A nanobody against a Sel1 repeat protein from Campylobacter concisus

A phenylalanine was the most distinctive residue of this site on a Sel1 repeat family protein from Campylobacter concisus. Its ring lay on a helix, among aliphatic side chains and glutamates, and the site extended to a loop with two consecutive glycines. The binder was a nanobody, numbered here sequentially along its chain. All structures and changes in binding came from computation, and none was measured.

Target sequence: MALANFIQEELGDEVQSFAINNTLCNKKYAPGCYNVGWMIERTGGDIGEMMEYYERSCKLGYVGGCARAAWLYEGNFNENRYEQVKKDAKKAKQMRKKACELGDKQSC

Starting nanobody: QVQLVESGGGLVQAGGSLRLSCAASGSILPTSTAGWYRQAPGKQRELVAAIRVSGRTNYADSVKGRFTLSRDNAKNTVYLQMNSLKPEDTAVYYCNVKANREYWGQGTQVTVSS

Structure prediction before any mutation:
Amino acid sequence: MALANFIQEELGDEVQSFAINNTLCNKKYAPGCYNVGWMIERTGGDIGEMMEYYERSCKLGYVGGCARAAWLYEGNFNENRYEQVKKDAKKAKQMRKKACELGDKQSC
Amino acid sequence: QVQLVESGGGLVQAGGSLRLSCAASGSILPTSTAGWYRQAPGKQRELVAAIRVSGRTNYADSVKGRFTLSRDNAKNTVYLQMNSLKPEDTAVYYCNVKANREYWGQGTQVTVSS
């Protein structure tokens, strides 16, 4: 995913960056899934799809996806743009456990 | 703020084709579920076709094989190619974009004559 992130930052072409990361995610490359989730979040896109991409990133082993999904499911945000994410303490705990296993000590 | 501009509706004979377009303001379509619904007089609005962020599409059974949904992210536009049109396809067709909010177009009339 470092190459896909590098391309996103260096080229600034959001359409091309989306296509690359979505293709990588479809090929089971976990950071690609995270990057798509982040693009959805940044642009105010489909919140359900955002959560699906973050969770898929987590399931595929990317700690960033786990931590982000957990934070959103915990409902600790003050911003209206996340109001469609229904709080889910059980899913949040599962995501935190996975993040801890992947090395995120704050999730332990 | 997202605005949806629909085009391509009209009157067409049975067996003919039409292509609907829905252009969105801003760059929201790559990160949204987008598609088309339709509503015939006296009936409830029904999903015709949708394309997810992933690129996966789904279609109502009544249009499978005849309609094709596609998306051009560079043009921020979604298209519905409608082939082999039937009088039963007569309806107002609405573009729909599901983002952090749900957005609807104004609707475009499609009329299929015998």
């Amino acid at each position: 995913m470092a190459l896909a992130n590098f391309i996103q930052e260096e080229l600034g072409d959001e359409v091309q960056s989306f296509a690359i990361n979505n293709t990588l995610c479809n090929k089971k490359y976990a950071p690609g899934c995270y990057n798509v989730g982040w693009m959805i979040e940044r642009t105010g896109g489909d919140i359900g799809e955002m959560m699906e991409y973050y969770e898929r990133s987590c399931k595929l082993g990317y700690v960033g996806g786990c931590a982000r999904a957990a934070w959103l499911y915990e409902g600790n945000f003050n911003e209206n743009r996340y109001e469609q994410v229904k709080k889910d303490a059980k899913k949040a705990k599962q995501m935190r456990k996975k993040a801890c296993e992947l090395g995120d000590k704050q999730s332990c | 703020q997202v605005q949806l501009v629909e085009s391509g509706g009209g009157l067409v004979q049975a067996g003919g084709s039409l292509r609907l377009s829905c252009a969105a303001s801003g760059s929201i379509l790559p990160t949204s579920t987008a598609g088309w619904y339709r509503q015939a007089p006296g009936k409830q609005r029904e999903l015709v076709a949708a394309i997810r962020v992933s690129g996966r599409t789904n279609y109502a059974d009544s249009v499978k094989g005849r309609f094709t949904l596609s998306r051009d992210n560079a043009k921020n536009t979604v298209y519905l190619q409608m082939n082999s049109l039937k009088p039963e396809d007569t309806a107002v067709y609405y573009c729909n974009v599901k983002a952090n909010r749900e957005y609807w177009g104004q609707g475009t009339q499609v009329t299929v004559s015998s």

In the starting model, Thr31 of the nanobody's CDR1 rested on the target's Met39 and Ile40 and hydrogen-bonded to Thr43 and Asp46. In CDR2, Val53 lay against the target's Phe18, while Arg52 formed salt bridges with Glu49 and Glu52. CDR3 ran along the target's Gly44 and Gly45. Each variant was built on the best design so far, the incumbent, and compared with it. Substitutions always refer to the nanobody.

Ser54Tyr, in CDR2, was predicted to diminish binding. The serine had only grazed the target, whereas the tyrosine lay against Phe18 and Asn22 and hydrogen-bonded to the Phe18 backbone. The nanobody's Val53, however, lost contact with the target's Tyr53, so the ring may have gained its place at a neighbor's expense.

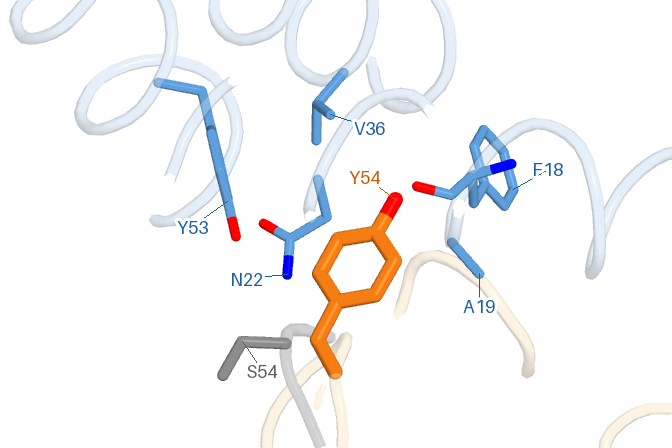
Ser54Tyr near the target's Phe18, Asn22 and Tyr53, with the old binder laid onto the new pose, the old side chain gray, the new one orange and target residues blue. Dashes in these pictures mark polar contacts in a single prediction; the text goes by what most predictions agree on, which may be fewer bonds.

Thr31Ala + Ser54Glu was expected to reduce affinity sharply, and yielded no reliable model of the complex. Alanine lacks the hydroxyl that had bonded to the target's Thr43, and the glutamate would have brought negative charge near its Glu49. Either could have been responsible.

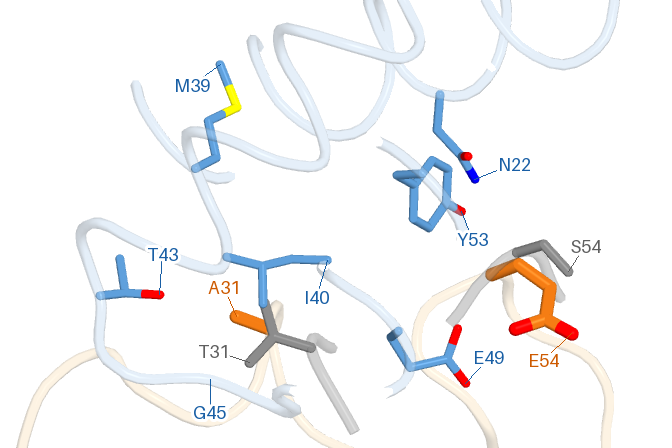
Thr31Ala + Ser54Glu, with the target's Ile40, Thr43 and Glu49.

Asn100Leu, in CDR3, left predicted affinity essentially unchanged, and the starting design remained the incumbent. Leucine kept the hydrogen bonds to the target's Gly44, Gly45 and Gln84 and added contact with Arg81. Those bonds used the nanobody's main chain, which probably explains why the side-chain amide was dispensable.

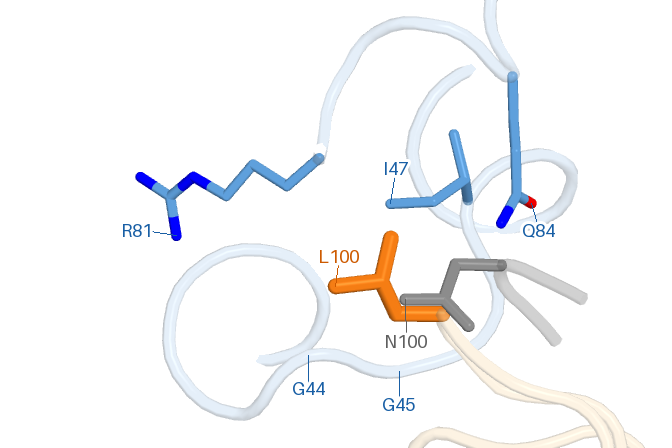
Asn100Leu beside the target's Gly44, Gly45, Ile47, Arg81 and Gln84.

With Lys98His + Ala99Asn + Asn100Leu, predicted affinity was far lower, and the nanobody could not be placed with confidence. Since the leucine had been tolerated alone, suspicion fell on the other two substitutions. Lys98 had hardly touched the target's Asp46, but Ala99 had sat directly on Gly45, where a larger side chain might not fit.

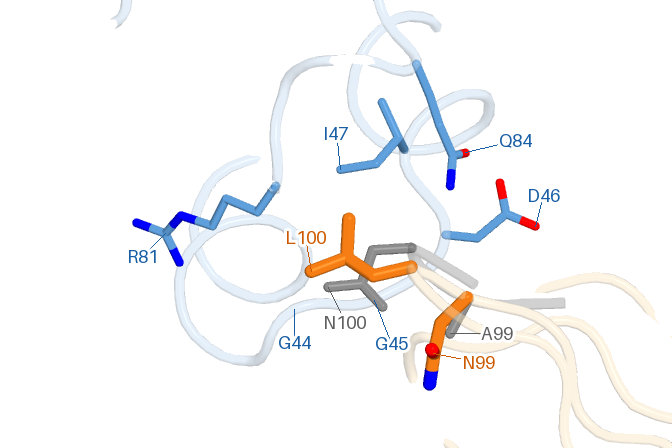
Ala99Asn and Asn100Leu, with the target's Gly44, Gly45 and Asp46.

Arg56Tyr + Asn100Arg made no appreciable difference to predicted binding. The tyrosine removed a positive charge that had lain near the target's own Arg56, but found no stable partner. Arginine at position 100 behaved much as leucine had, preserving the main-chain bonds and reaching the target's Arg81.

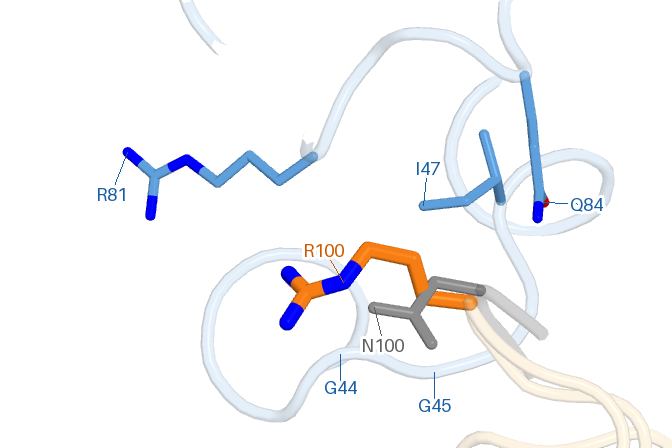
Asn100Arg alongside the target's Gly44, Ile47, Arg81 and Gln84.

Arg52Leu + Ser54Gly + Ala99Val was predicted to diminish binding severely, leaving no dependable pose. Leucine could not replace the salt bridges to the target's Glu49 and Glu52, glycine would have loosened CDR2, and valine added bulk over the target's Gly45. These effects could not be separated.

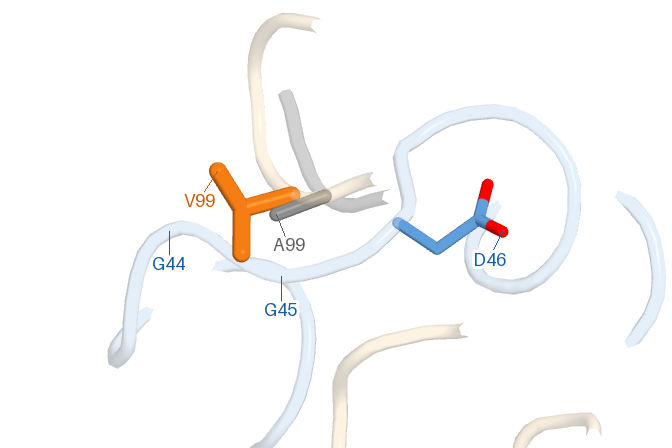
Ala99Val and the target's Gly44, Gly45 and Asp46.

For Thr31Ser + Ser54Thr + Ala99His, expected affinity fell steeply, again without a trustworthy complex. The first two substitutions were chemically modest, although serine lacks the methyl group with which threonine can meet nonpolar neighbors. A histidine ring where alanine had touched the target's Gly45 was the more drastic change and a plausible culprit.

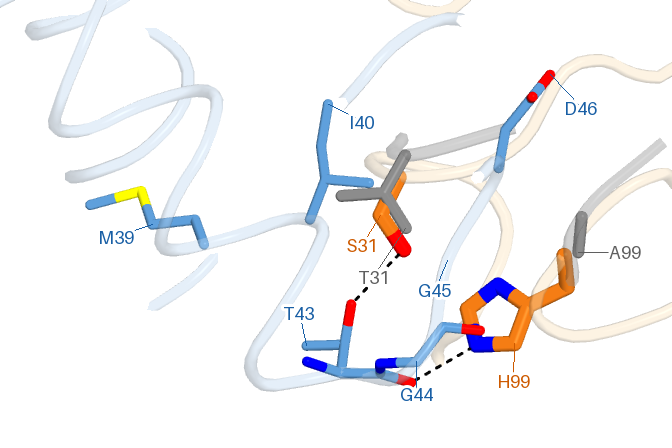
Thr31Ser and Ala99His, with the target's Met39, Ile40, Thr43 and Gly45.

Pro30Val, in CDR1, was predicted to boost binding, and this variant became the incumbent. Proline had merely brushed the target's Phe18, whereas valine packed against it. The nanobody's Ile28 also gained the target's Leu11 and Glu14, and framework residue Asn76 reached Leu11. A branched nonpolar group suits an aromatic surface, and removing proline's constraint may have let the loop settle along the helix.

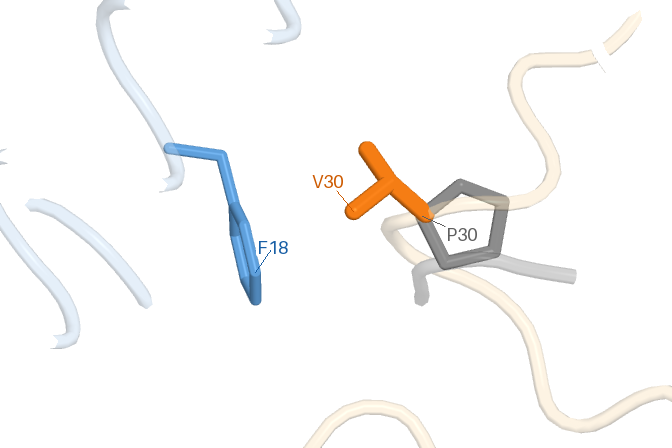
Pro30Val next to the target's Phe18.

Asn100Phe was expected to reduce affinity. The ring kept the main-chain bonds and extended contact to the target's Arg81 and Tyr82, while the nanobody's Asn76 lost Leu11. Perhaps the rigid ring nudged the whole binder, though the contacts gave no clear explanation.

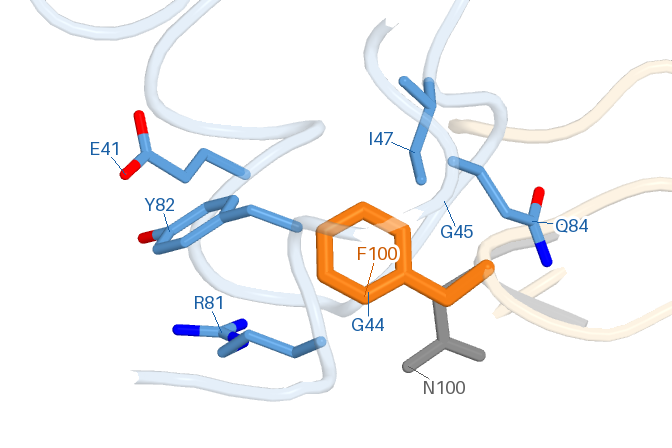
Asn100Phe among the target's Gly45, Ile47, Arg81 and Tyr82.

Predicted affinity was much lower for Val30Ile + Thr31Ile. Ile30 touched the target's Val15 and Phe18, but Ile31 kept none of the threonine's steady contacts. The pose shifted, bringing new polar contacts with the target's Glu49 and Glu52 while drawing the nanobody's Ile28 away from Leu11 and Thr43. Loss of the threonine anchor seemed the likelier cause.

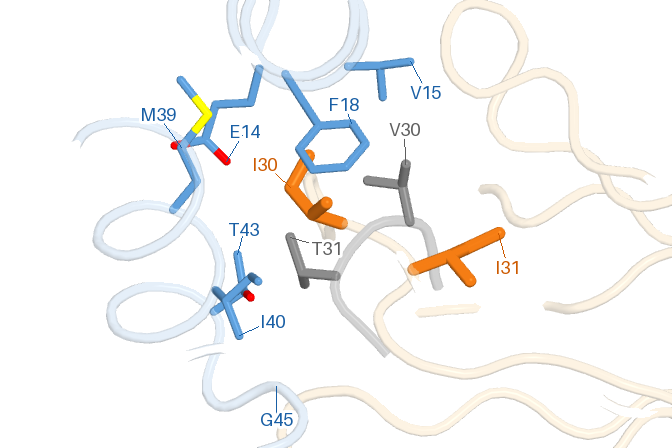
Val30Ile + Thr31Ile, with the target's Val15, Phe18, Ile40 and Thr43.

Asn100Gly + Arg101Pro was predicted to diminish binding greatly. Glycine retained the main-chain bonds but gave up packing on the target's Gly44 and Ile47, and proline, like the arginine before it, made only glancing contact. In CDR1, Ile28 lost the target's Leu11, Glu14 and Thr43. Altered CDR3 flexibility may thus have disturbed another part of the interface.

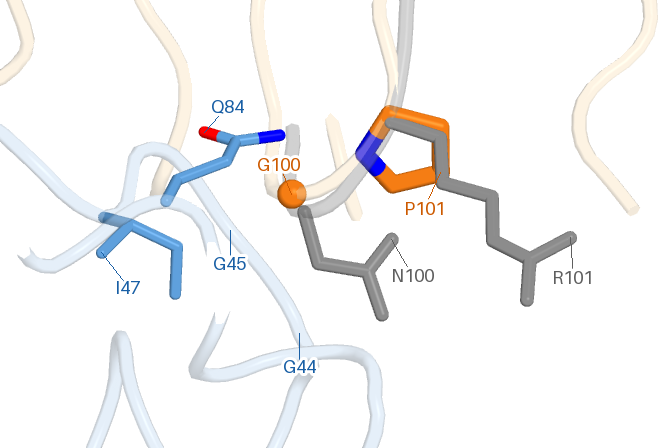
Asn100Gly + Arg101Pro near the target's Gly44, Ile47 and Gln84.

Ile28Arg + Ser32Ala was expected to enhance affinity, and both substitutions joined Val30 in the incumbent. Arginine gave up the target's Leu11 but stayed on Thr43 and formed a salt bridge with Glu14, an acidic residue that isoleucine had only leaned against. Position 32 scarcely touched the target in either form. The charge pairing was the more visible gain, although it was not tested alone.

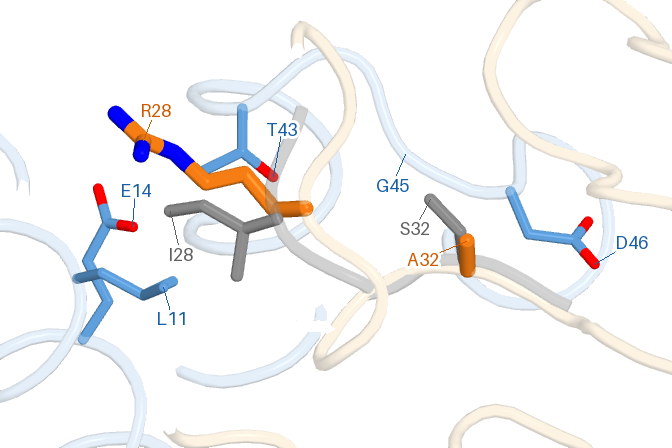
Ile28Arg + Ser32Ala, with the target's Leu11, Glu14, Thr43 and Asp46.

Arg52Gly + Ala99Lys lowered predicted affinity drastically, and no convincing pose emerged. Glycine removed the side chain that had paired with the target's Glu49 and Glu52, while lysine placed a long chain where a methyl group had met Gly45.

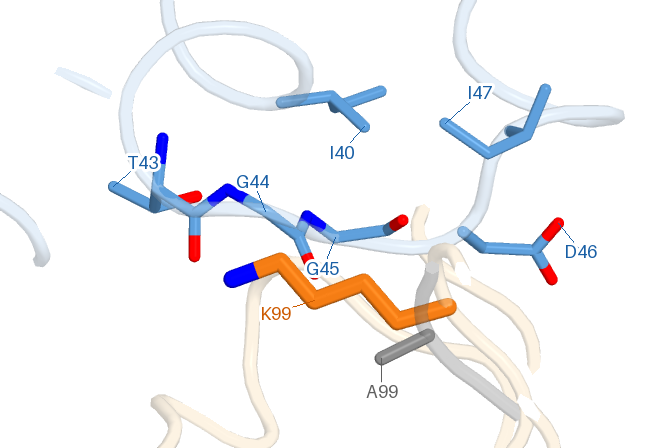
Ala99Lys laid onto the earlier design's pose, near the target's Gly44, Gly45 and Asp46.

Arg28Lys + Thr33Ile + Ala99Thr was expected to reduce affinity substantially. Lysine kept the salt bridge to the target's Glu14 but lost Thr43, and Thr99 still rested on Gly45. Isoleucine replaced a hydrogen bond to the target's Asp46 with nonpolar contact against Asp46 and Glu49, probably a poor environment for carboxylates. A new salt bridge from the nanobody's Lys98 to Asp46 evidently did not compensate.

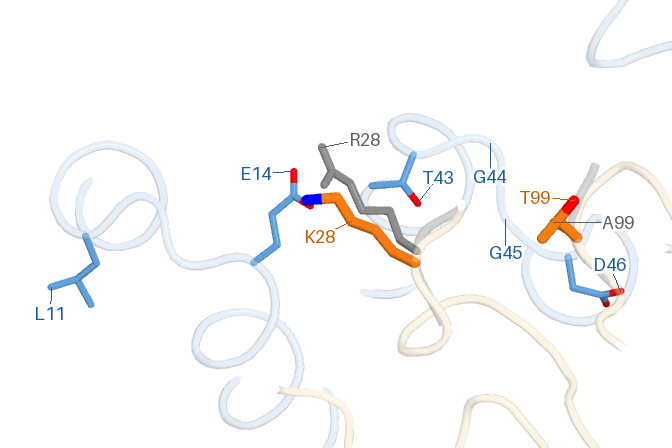
Arg28Lys and Ala99Thr, with the target's Glu14, Thr43 and Gly45.

With Thr31Ser + Ala32Tyr, binding was predicted to be far weaker. Serine preserved the hydrogen bonds to the target's Thr43 and Asp46 but no longer reached Met39. Tyrosine pressed on the target's Gly45, and the nanobody's Arg28 lost both Glu14 and Thr43. The ring may have wedged the partners apart, though the missing methyl could also have mattered.

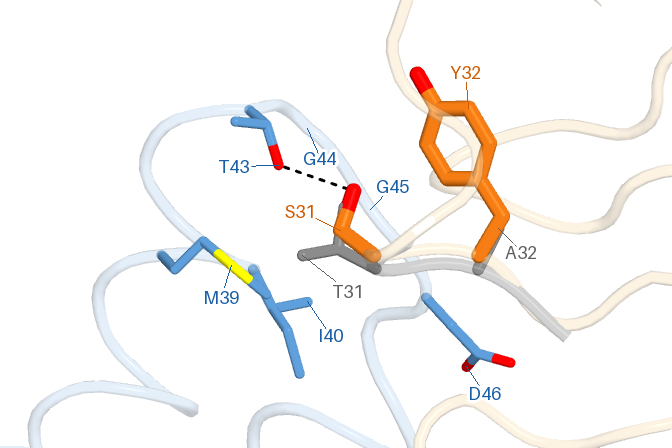
Thr31Ser + Ala32Tyr beside the target's Met39, Thr43, Gly45 and Asp46.

Ala99Arg + Asn100Asp brought a large fall in expected affinity. Arginine hydrogen-bonded to the backbone of the target's Thr43 and Gly44, but aspartate lost the main-chain bond to Gly44 and the packing on Gly44 and Ile47. Contacts from CDR1 to Thr43 and Met39 also thinned, suggesting that CDR3 no longer seated properly.

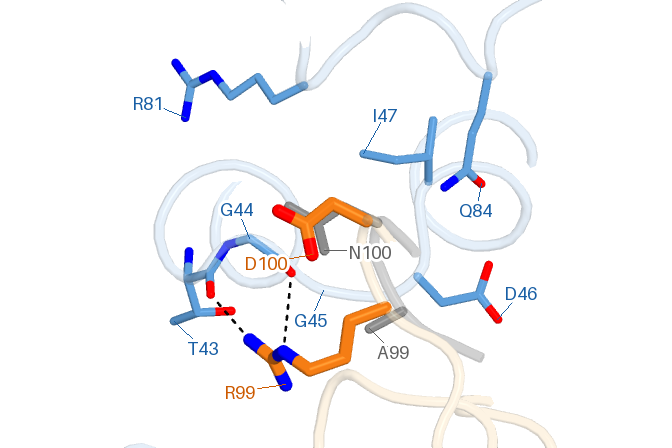
Ala99Arg + Asn100Asp, with the target's Thr43, Gly44, Gly45 and Ile47.

Val30Ser + Thr31Phe was predicted to diminish binding markedly. Serine abandoned the valine's packing on the target's Val15 and Phe18. Phenylalanine spread across Glu14, Phe18, Met39, Ile40 and Thr43, but could not supply the hydrogen bond to Thr43. Broad contact at one position apparently did not repay these losses.

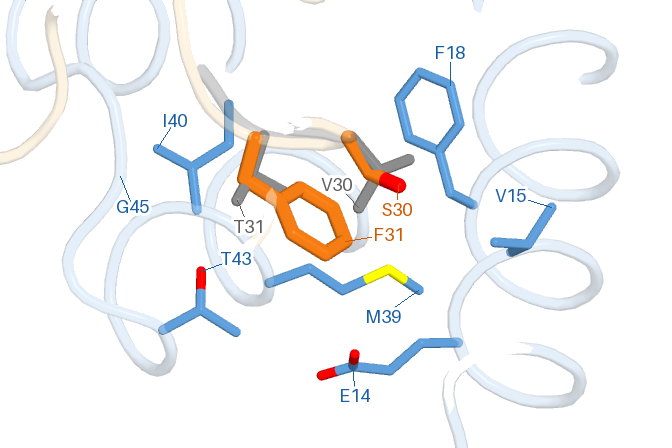
Val30Ser + Thr31Phe near the target's Val15, Phe18, Met39 and Thr43.

Ser27Lys + Arg28Tyr + Arg52Lys was expected to enhance affinity, and all three were kept. Where serine had made no lasting contact, Lys27 hydrogen-bonded to the backbone of the target's Thr43 and Gly44, at a helix end where carbonyls tend to welcome positive charge. Tyr28 exchanged the salt bridge for a hydrogen bond to the target's Glu10 and packing on Glu10, Leu11, Glu14 and Thr43. Lys52 stayed against Glu49 without the former salt bridges, which were therefore not indispensable here. No single substitution could be credited.

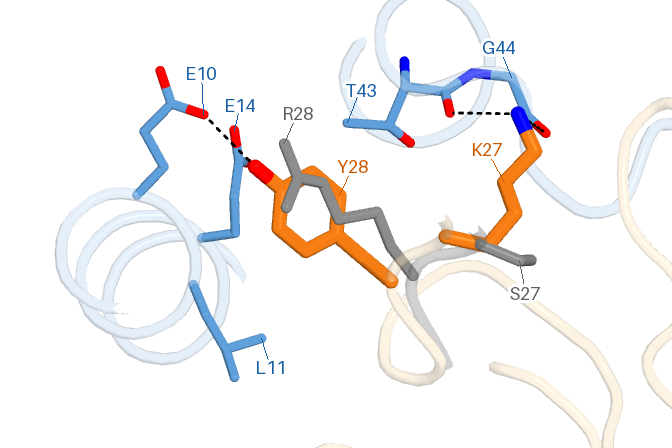
Ser27Lys and Arg28Tyr, with the target's Glu10, Leu11, Glu14, Thr43 and Gly44.

This last variant was the best overall. It carried Ser27Lys + Ile28Tyr + Pro30Val + Ser32Ala + Arg52Lys, had a confidently modelled interface, and was predicted to bind far more strongly than the starting design.

Final nanobody: QVQLVESGGGLVQAGGSLRLSCAASGKYLVTATAGWYRQAPGKQRELVAAIKVSGRTNYADSVKGRFTLSRDNAKNTVYLQMNSLKPEDTAVYYCNVKANREYWGQGTQVTVSS

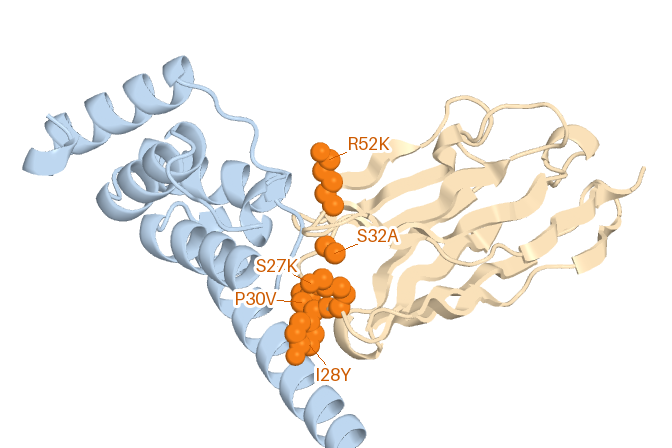
The final complex, with the target pale blue, the nanobody pale orange and the side chains that differ from the start as orange spheres.

The predictions favored a binder that covered the target's nonpolar helical surface and satisfied its polar rim. In CDR1, that meant valine at 30 against Phe18, threonine at 31 for both packing and hydrogen bonding, and threonine at 33 for Asp46. Position 28 did well with a large side chain bearing a polar tip, best of all tyrosine accompanied by Lys27. In CDR2, the favored arrangement was a long basic residue at 52 beside the target's Glu49, valine at 53 against Phe18 and Ile40, and serine at 54. CDR3 held the glycine loop mainly through the backbone of residue 100, where asparagine, leucine and arginine served about equally.

The predictions weighed against aromatic rings at 54 and 100. Replacing Thr31, or putting anything larger at 32 or 99 beside the target's Gly45, also accompanied large losses, although always in combination with other substitutions. Added contacts seldom helped when established ones were lost around them.